# Reading a nanobody interface, swap by swap

An aspartate in a loop of the target is met by several side chains of the starting nanobody at once. The target is a DUF3127 domain-containing protein from Bacteroidota. None of these binders has been made or assayed, so every structure and every effect on binding is a prediction.

Target sequence: MEVTGKIAHILPTVEGQGKNGPWKKQQVVVEYGDKYPKMACFTLWGDLILEDEGLAGETVEVSFDLESRENNGRWFTDAKAWKFKVL

Starting nanobody: QVQLQESGGGLVQAGGSLRLSCAASERIGHLLAMGWFRQGPGKEREFAAAIIWSNGNLYYADSVKGRFTISRDNDKNTVYLQMNSLKPDDTAVYYCAAANYVYSSSQTSPEDYEYWGQGTQVTVSS

The two are predicted to dock like this:
Amino acid sequence: MEVTGKIAHILPTVEGQGKNGPWKKQQVVVEYGDKYPKMACFTLWGDLILEDEGLAGETVEVSFDLESRENNGRWFTDAKAWKFKVL
Amino acid sequence: QVQLQESGGGLVQAGGSLRLSCAASERIGHLLAMGWFRQGPGKEREFAAAIIWSNGNLYYADSVKGRFTISRDNDKNTVYLQMNSLKPDDTAVYYCAAANYVYSSSQTSPEDYEYWGQGTQVTVSS
């Protein structure tokens, strides 16, 4: 799945410890759509992590998968990016 | 259109050093990955080194680890490959590559790059 839009927010990197060692992730919010723009929040891992704040406002294409998890009968969906392209 | 131009190749004796440069013609700020590949006589083009511009992550092929260093100069739109302790097996045409995209996994295949330089010959004599 792909979304094309402008980077609206580049959130701070979050770190932690998992079963497979340390992990690092970041959320990026993309504004997309025509007349009624929408915000999509993508989770970035590994080489996708952006540390150059000069990319805010750039038009990008984000390739992602949807991954959902249940907690106490409620479902939460993550948009996990696997490719990031600056247009 | 991004155009890449390599320089710094030449003939060097085994154990010697060379520094390759790759200048981008435009707007390196849109490039998210840059790398060096090499192709020896009768061989396929193989990965040597890469830098992920957006976070500074560095990658090296096992065959060059500890001997080659990739670096960048953001002000000059230039990527460098410092090659030390050169061996005859390092003889190849060295190509600079770039992409305006990154994958979540390592970007070490030629198919992962869109822009290519013309190459610079490195010859290491015994």
């Amino acid at each position: 799945m792909e979304v094309t839009g402008k980077i609206a927010h580049i959130l701070p990197t979050v770190e932690g410890q998992g079963k497979n060692g340390p992990w690092k992730k970041q959320q990026v919010v993309v504004e997309y759509g025509d007349k009624y723009p929408k915000m999509a929040c993508f989770t970035l891992w590994g080489d996708l992590i952006l540390e150059d704040e000069g990319l805010a406002g750039e038009t990008v294409e984000v390739s992602f998968d949807l991954e959902s998890r249940e907690n106490n009968g409620r479902w939460f969906t993550d948009a996990k990016a696997w490719k990031f392209k600056v247009l | 259109q991004v155009q890449l131009q390599e320089s710094g190749g030449g003939l060097v004796q085994a154990g010697g050093s060379l520094r390759l440069s790759c200048a981008a013609s435009e707007r390196i700020g849109h490039l998210l990955a840059m790398g060096w590949f090499r192709q020896g006589p009768g061989k396929e083009r193989e990965f040597a080194a890469a830098i992920i511009w957006s976070n500074g992550n560095l990658y090296y092929a096992d065959s060059v680890k500890g001997r080659f260093t990739i670096s960048r100069d953001n002000d000059k739109n230039t990527v460098y490959l410092q090659m030390n302790s050169l061996k005859p097996d390092d003889t190849a045409v060295y190509y600079c590559a770039a992409a305006n995209y990154v994958y979540s996994s390592s970007q070490t295949s030629p198919e992962d790059y869109e822009y290519w330089g013309q190459g610079t010959q490195v010859t290491v004599s015994s």

Numbering runs sequentially along each chain, with no antibody scheme. That aspartate is the target's Asp47, and the nanobody's CDR2 meets the loop that carries it. CDR3 runs alongside the target's strand from Trp82 to Val86, while CDR1 touches Glu58, Phe84 and Val86. Every swap is in the binder, and each variant is built from and compared with the incumbent, the best design so far.

## Asn100Val

Q: Tighter or looser predicted binding after Asn100Val?

A: Much looser. In CDR3, Asn100 lies against the target's Lys85 and hydrogen-bonds to the Val86 backbone through both its main chain and its side chain. With valine, the model cannot place the binder reliably. Valine has no amide to offer and branches close to the backbone, and either could upset the pairing.

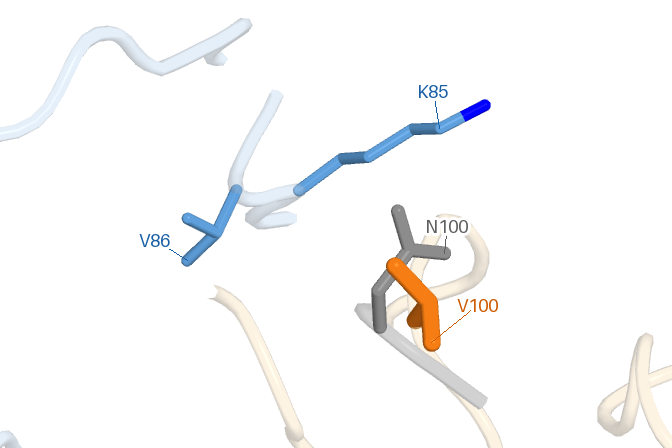
Asn100Val laid onto the earlier pose near Lys85 and Val86, with the old side chain gray, the new one orange and target residues blue. Dashes in these pictures mark polar contacts in a single prediction; the text counts only contacts that most of the models share.

## Asn55Met + Asn100Phe + Ser106Lys

Q: How would you describe the predicted impact of Asn55Met + Asn100Phe + Ser106Lys on binding?

A: Strongly negative, most likely, with no dependable pose. Asn55 in CDR2 hydrogen-bonds to the target backbone at Asp47 and Ile49, while Ser106 in CDR3 only grazes Asp47. Both asparagines give way to nonpolar side chains, a plausible cause, though we cannot divide the blame.

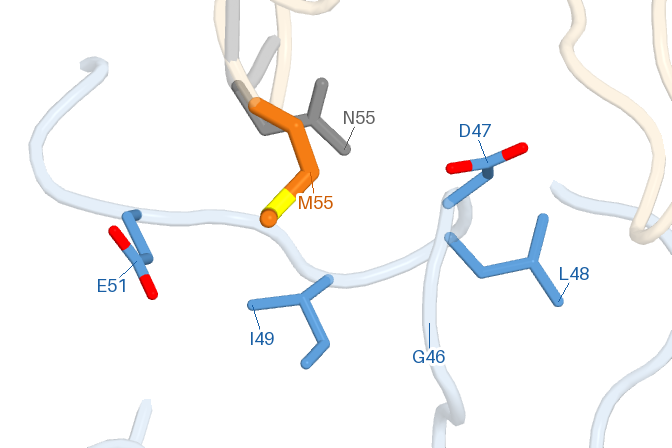
Asn55Met with the target's Gly46, Asp47, Leu48, Ile49 and Glu51.

## Ser54Thr + Asn57Gly

Q: Is the Ser54Thr + Asn57Gly variant predicted to bind the target more strongly?

A: No, it appears comparable. In CDR2, Thr54 keeps serine's main-chain bonds to the target's Glu51 and Asp52 and adds contact with Leu50. Glycine gives up the hydrogen bond from Asn57 to Asp47. A gain and a loss may be cancelling.

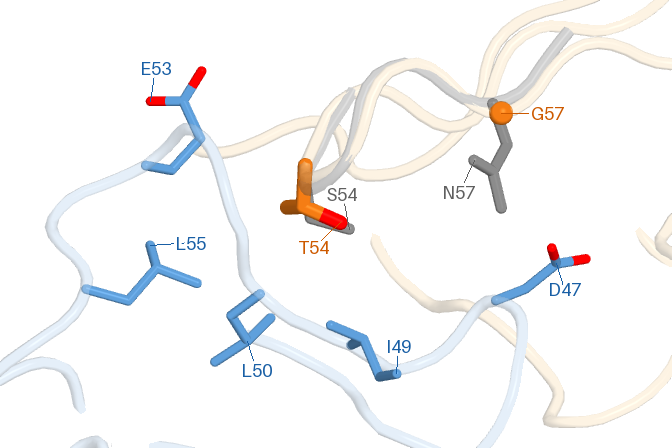
Ser54Thr + Asn57Gly near the target's Asp47, Ile49, Leu50, Glu53 and Leu55.

## Ser105Gln

Q: Is binding expected to tighten or loosen after Ser105Gln?

A: Neither, really. Serine and glutamine alike only brush the target's Asp47 from this CDR3 position, so the longer side chain finds little to do.

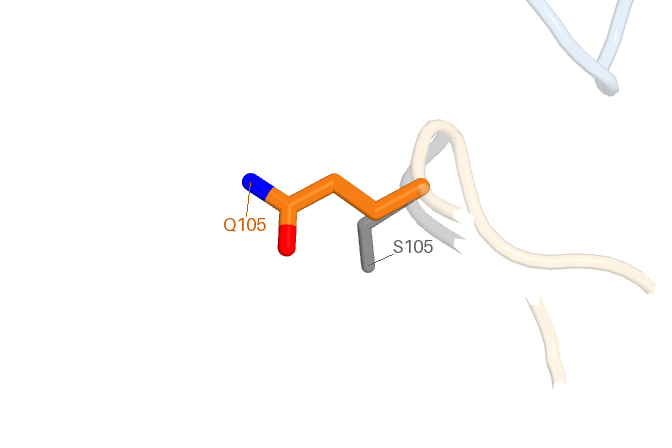
Ser105Gln, with no target residue close enough to be drawn.

## Ser54Asp + Tyr59Phe

Q: What is the predicted impact of Ser54Asp + Tyr59Phe on binding?

A: Very negative, most likely, and the binder's placement becomes uncertain. Aspartate brings negative charge to a position paired with the target's acidic Glu51 and Asp52. Phenylalanine lacks the hydroxyl with which Tyr59, in CDR2, bonds to Asp47. Either could be responsible.

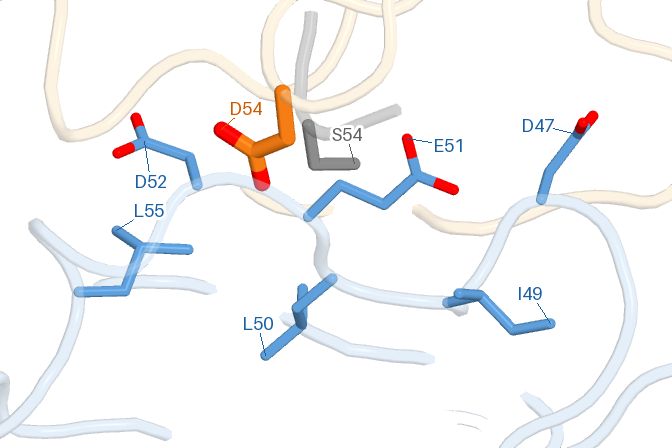
Ser54Asp laid onto the earlier pose near the target's Asp47, Leu50, Glu51 and Asp52.

## Ile52Arg + Ser105Ala

Q: Is the Ile52Arg + Ser105Ala variant predicted to bind more strongly?

A: No, it appears to bind far more weakly, and no credible complex emerges. Ile52 in CDR2 rests against the target's Asp47, which Ser105 scarcely reaches. Arginine beside aspartate sounds attractive, but it may be too long for the space. That is only a suspicion, since alanine arrives with it.

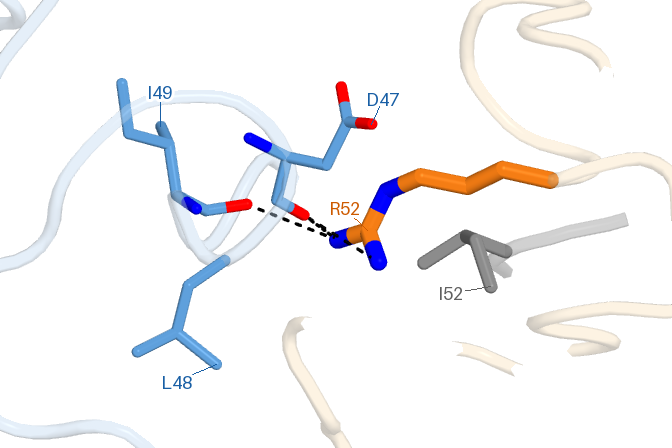
Ile52Arg with the target's Asp47, Leu48 and Ile49.

## Ser54Thr

Q: Tighter or looser in the model after Ser54Thr alone?

A: Tighter. The main-chain bonds to the target's Glu51 and Asp52 remain, and threonine adds contact with Leu50 and Glu53 and a hydrogen bond to the Asp47 backbone. Its extra methyl probably improves the fit while the hydroxyl stays available. We can now infer that Asn57Gly offset this benefit earlier. The Thr54 variant becomes the incumbent.

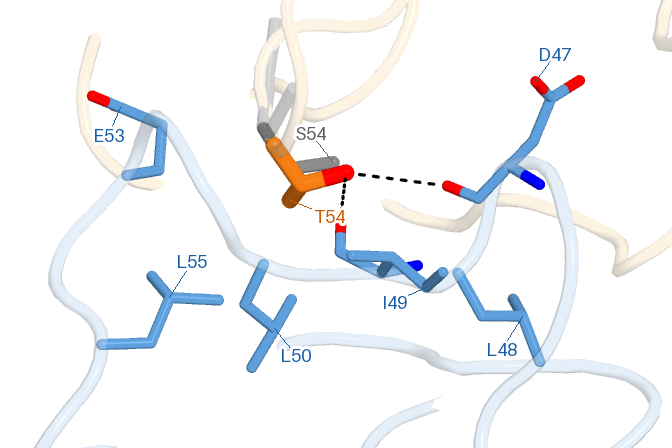
Ser54Thr among the target's Asp47, Leu48, Ile49, Leu50, Glu53 and Leu55.

## Ile52Asn + Asn100Ile

Q: How would you describe the modelled effect of Ile52Asn + Asn100Ile on binding?

A: Strongly negative, most likely, leaving no pose to trust. Position 52 loses the hydrocarbon that sat against the target's Asp47, and position 100 loses the amide that bonded to Val86. Isoleucine resembles the valine already tried there, so that swap alone might suffice.

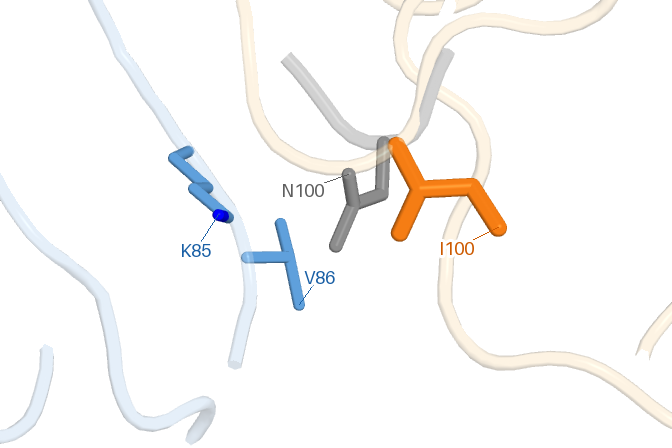
Asn100Ile laid onto the earlier pose beside the target's Lys85 and Val86.

## Ile52Ser

Q: Does the model expect the Ile52Ser variant to bind more strongly?

A: No, it appears to bind more weakly. Isoleucine reaches the target's Asp47, whereas serine holds no lasting contact. Even beside a charged residue, filling the space seems to matter more than offering a hydroxyl.

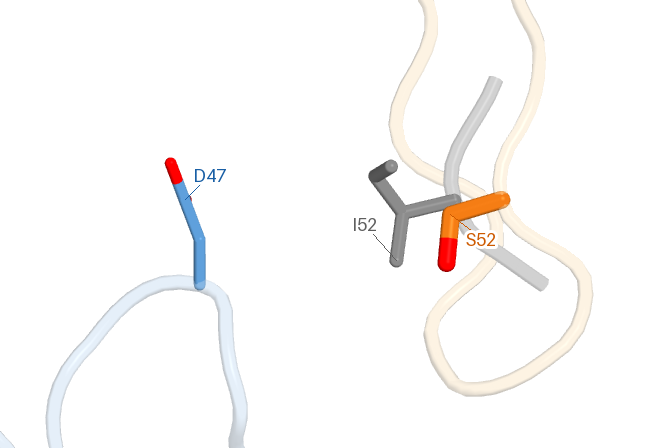
Ile52Ser beside the target's Asp47.

## Ile52Trp + Thr54Ser

Q: Tighter or looser predicted binding after Ile52Trp + Thr54Ser?

A: Looser. Tryptophan still leans on the target's Asp47, but Ser54 retains only the main-chain bond to Glu51. The binder's Ser104 gains a bond to the Trp82 backbone without rescuing the variant. Undoing the helpful threonine could explain the decline, so we learn little about tryptophan.

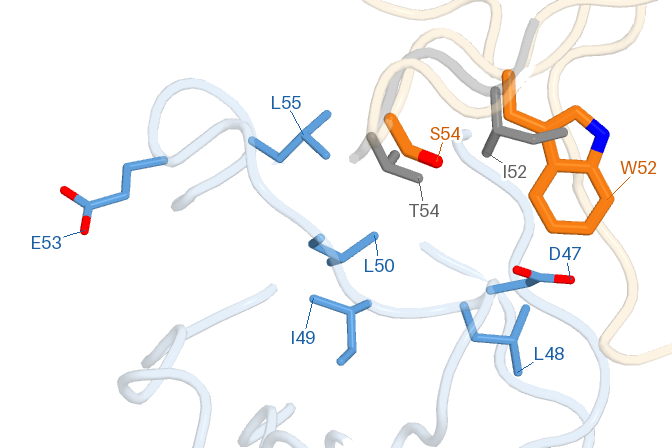
Ile52Trp + Thr54Ser near the target's Asp47, Leu48, Ile49, Leu50 and Glu53.

## Tyr103Leu

Q: How is Tyr103Leu expected to affect binding?

A: Negligibly, most likely. In CDR3, tyrosine touches the target's Trp82 and Lys83, and leucine only Lys83. The neighbouring Ser104 trades its Leu48 contact for another bond to the Trp82 backbone. The aromatic ring appears dispensable, but the incumbent stands.

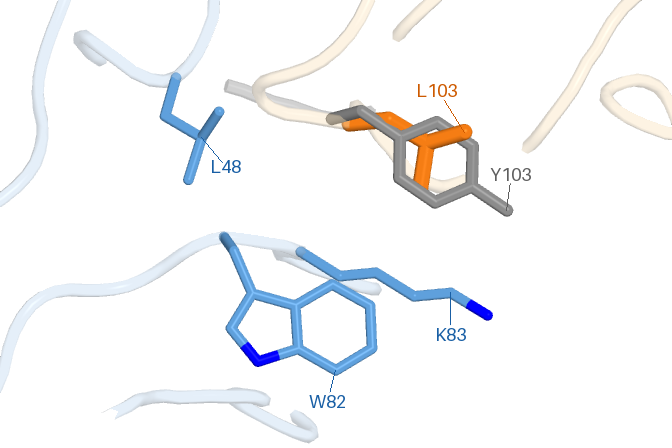
Tyr103Leu with the target's Leu48, Trp82 and Lys83.

## Asn55Lys + Ser105His

Q: Is the Asn55Lys + Ser105His variant predicted to bind more strongly?

A: No, it appears comparable. Lysine abandons asparagine's bonds to the target backbone at Asp47 and Ile49 and just skims Glu53, while His105 stays peripheral. The binder's Trp53 takes over those bonds and His30 bonds to Glu58, although Leu32 and Thr54 lose contacts. This rearrangement may compensate for losing Asn55.

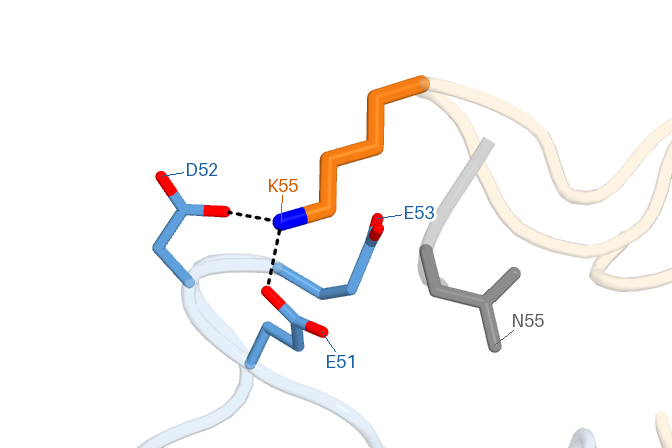
Asn55Lys, with the old binder laid onto the new pose, near the target's Glu51, Asp52 and Glu53.

## Leu32Gly + Ile52Ala

Q: Does modelled binding get tighter or looser after Leu32Gly + Ile52Ala?

A: Far looser, with no settled binding position. Leu32 in CDR1 covers the target's hydrophobic Phe84 and Val86, and Ile52 meets Asp47. Shrinking both presumably leaves gaps under two loops at once.

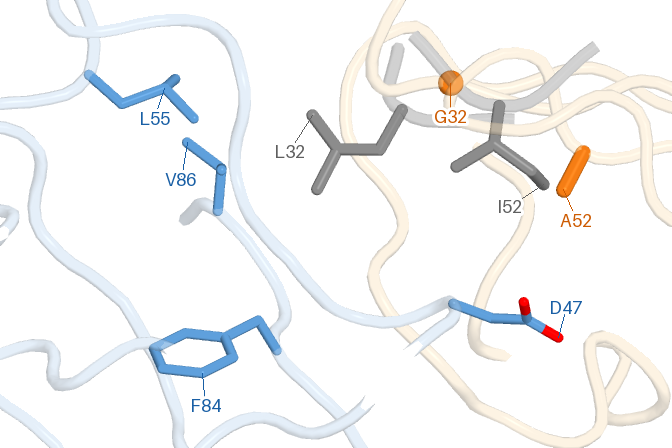
Leu32Gly + Ile52Ala with the target's Asp47, Leu55, Phe84 and Val86.

## His30Arg + Tyr103Leu

Q: How would you describe the predicted impact of His30Arg + Tyr103Leu on binding?

A: Positive, most likely. In the incumbent's CDR1, His30 touches only the target's Val86. Arginine keeps that contact, lies along Leu55, bonds to the Gly54 backbone and forms salt bridges with Asp52 and Glu58. Leu103 again holds Lys83 and lets go of Trp82. Since Tyr103Leu alone was neutral, the gain probably comes from arginine, whose reach and charge suit this acidic patch. Both swaps pass into the new incumbent.

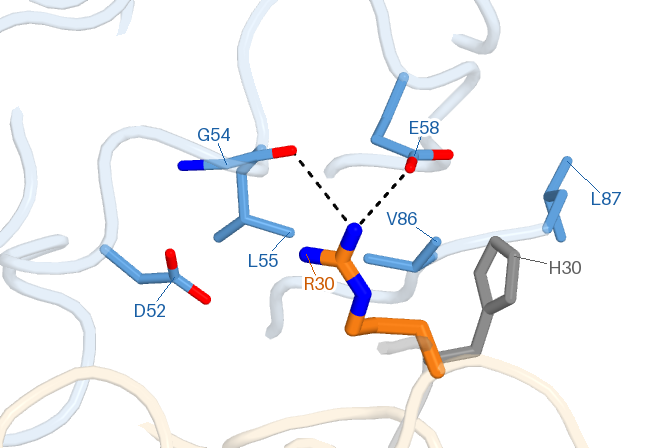
His30Arg among the target's Asp52, Gly54, Leu55, Glu58, Val86 and Leu87.

## Thr54Ser + Leu58Thr + Ser104Ala

Q: Is the Thr54Ser + Leu58Thr + Ser104Ala variant predicted to bind more strongly?

A: No, it appears weaker. Ser54 loses the main-chain bond to the target's Glu51, and position 58 in CDR2 makes no sustained contact either way. Ala104 still pairs with Trp82 but lacks serine's side-chain bond to it and the contact with Leu48. The binder's Arg30 also shifts from Gly54 and Leu55 toward Leu87. Several small losses may add up.

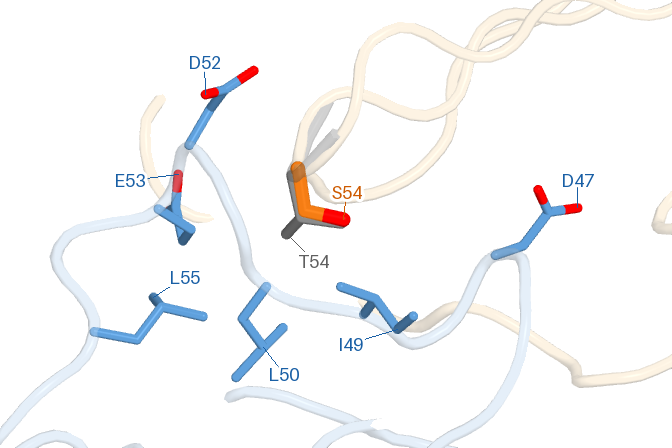
Thr54Ser near the target's Asp47, Ile49, Leu50, Asp52, Glu53 and Leu55.

## Thr54Ser + Asn100Ser + Leu103Tyr

Q: Tighter or looser, by prediction, after Thr54Ser + Asn100Ser + Leu103Tyr?

A: Looser. Ser54 keeps threonine's contacts this time, and Tyr103 regains the target's Trp82. Ser100 preserves the main-chain pairing with Val86 but loses the side-chain bond and the Lys85 contact, perhaps because it is too short. The binder's Arg30 again leaves Gly54 and Leu55, so no single cause stands out.

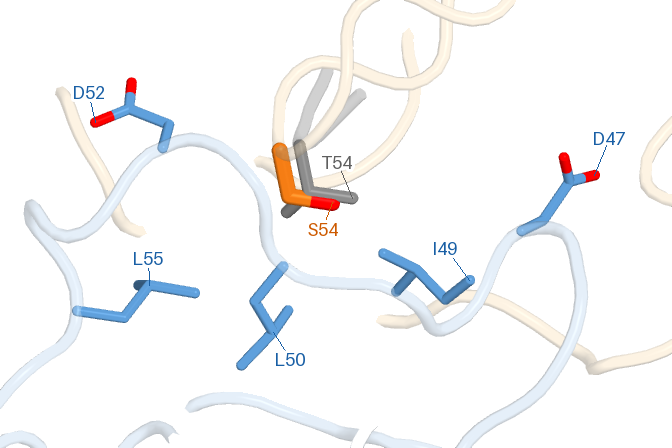
Thr54Ser near the target's Asp47, Ile49, Leu50, Asp52 and Leu55.

## Tyr101Lys + Leu103Ser

Q: What effect on binding is expected from Tyr101Lys + Leu103Ser?

A: A negative one, most likely. In CDR3, Tyr101 spans the target's Lys83 and Lys85, whereas lysine touches only Lys85 and brings like charges together. Ser103 bonds to the Trp82 backbone but also releases Lys83, and the binder's Asn100 and Ser104 lose contacts. The target's lysines seem to prefer uncharged bulk against their hydrocarbon stems.

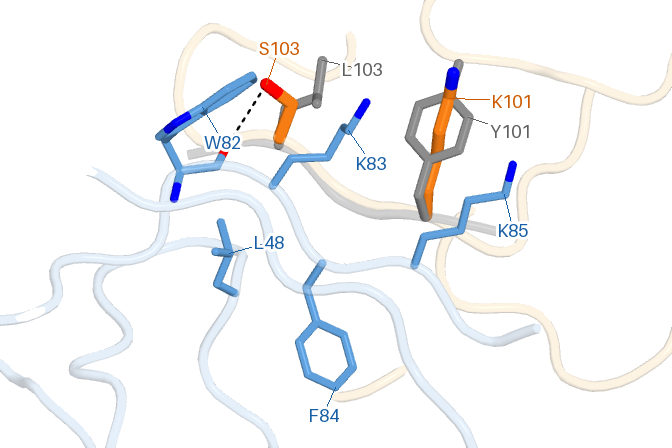
Tyr101Lys + Leu103Ser with the target's Leu48, Trp82, Lys83, Phe84 and Lys85.

## Ile52Leu + Ser105Arg + Ser109Arg

Q: Is the Ile52Leu + Ser105Arg + Ser109Arg variant predicted to bind more strongly?

A: Yes, it appears to, though the contacts do not say why. Leucine meets the target's Asp47 as isoleucine did, neither CDR3 arginine engages the target steadily, and the binder's Val102 loses its touch on Asp47. A subtler fit or distant attraction to the acidic loop is conceivable. All three swaps are carried forward, with none singled out.

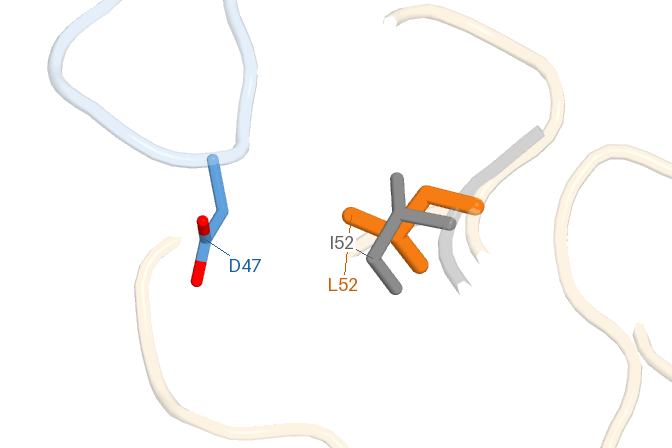
Ile52Leu beside the target's Asp47.

## Leu32Phe

Q: Tighter or looser predicted binding after Leu32Phe?

A: Looser. Leucine nestles against the target's Phe84 and Val86, but phenylalanine finds no stable contact. The binder's Leu31 moves onto Leu50 and Phe84, and Arg30 picks up a salt bridge to Asp52, yet Thr54 loses its hold on Leu50, Glu51 and Asp52. The ring probably fits poorly and disturbs CDR2 as well.

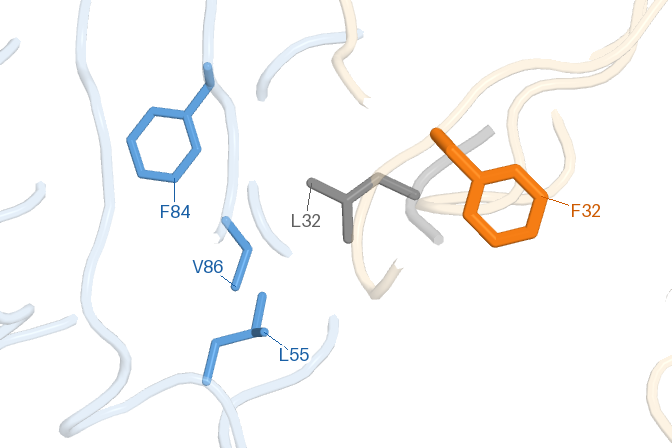
Leu32Phe with the target's Leu55, Phe84 and Val86.

## What this target wants

The best design carries His30Arg + Ile52Leu + Ser54Thr + Tyr103Leu + Ser105Arg + Ser109Arg. It is predicted to bind far better than the starting nanobody, with moderate confidence in the modelled interface.

Final nanobody: QVQLQESGGGLVQAGGSLRLSCAASERIGRLLAMGWFRQGPGKEREFAAAILWTNGNLYYADSVKGRFTISRDNDKNTVYLQMNSLKPDDTAVYYCAAANYVLSRSQTRPEDYEYWGQGTQVTVSS

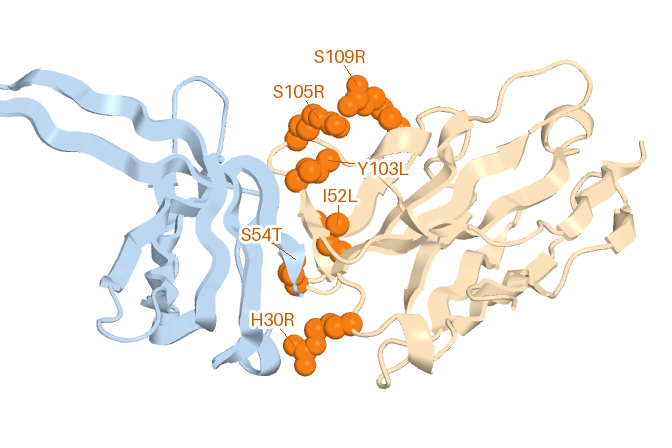
The whole final complex, target pale blue and binder pale orange, with side chains that differ from the start as orange spheres.

Along the target's strand, the predictions favor main-chain pairing from the binder's positions 100, 102 and 104. Asparagine suits 100, where every variant carrying a replacement fared worse. The best design keeps serine at 104 and uncharged bulk at 101 and 103, against the target's lysines.

At the acidic loop, they favor threonine at binder position 54, a medium aliphatic side chain at 52, and hydrogen-bond donors at 57 and 59 for the target's Asp47. Asn55 bonds to the loop's backbone, though one rearranged variant manages without it. In CDR1, they favor arginine at 30 reaching the target's Glu58, and leucine at 32 over Phe84 and Val86. Binder position 105 is tolerant, and the value of arginine there and at 109 remains unresolved.

The predictions argue against hydrophobic side chains at binder position 100, serine at 52 and phenylalanine at 32. On the weaker evidence of combined swaps, they also discourage aspartate at 54, arginine at 52 and lysine at 101.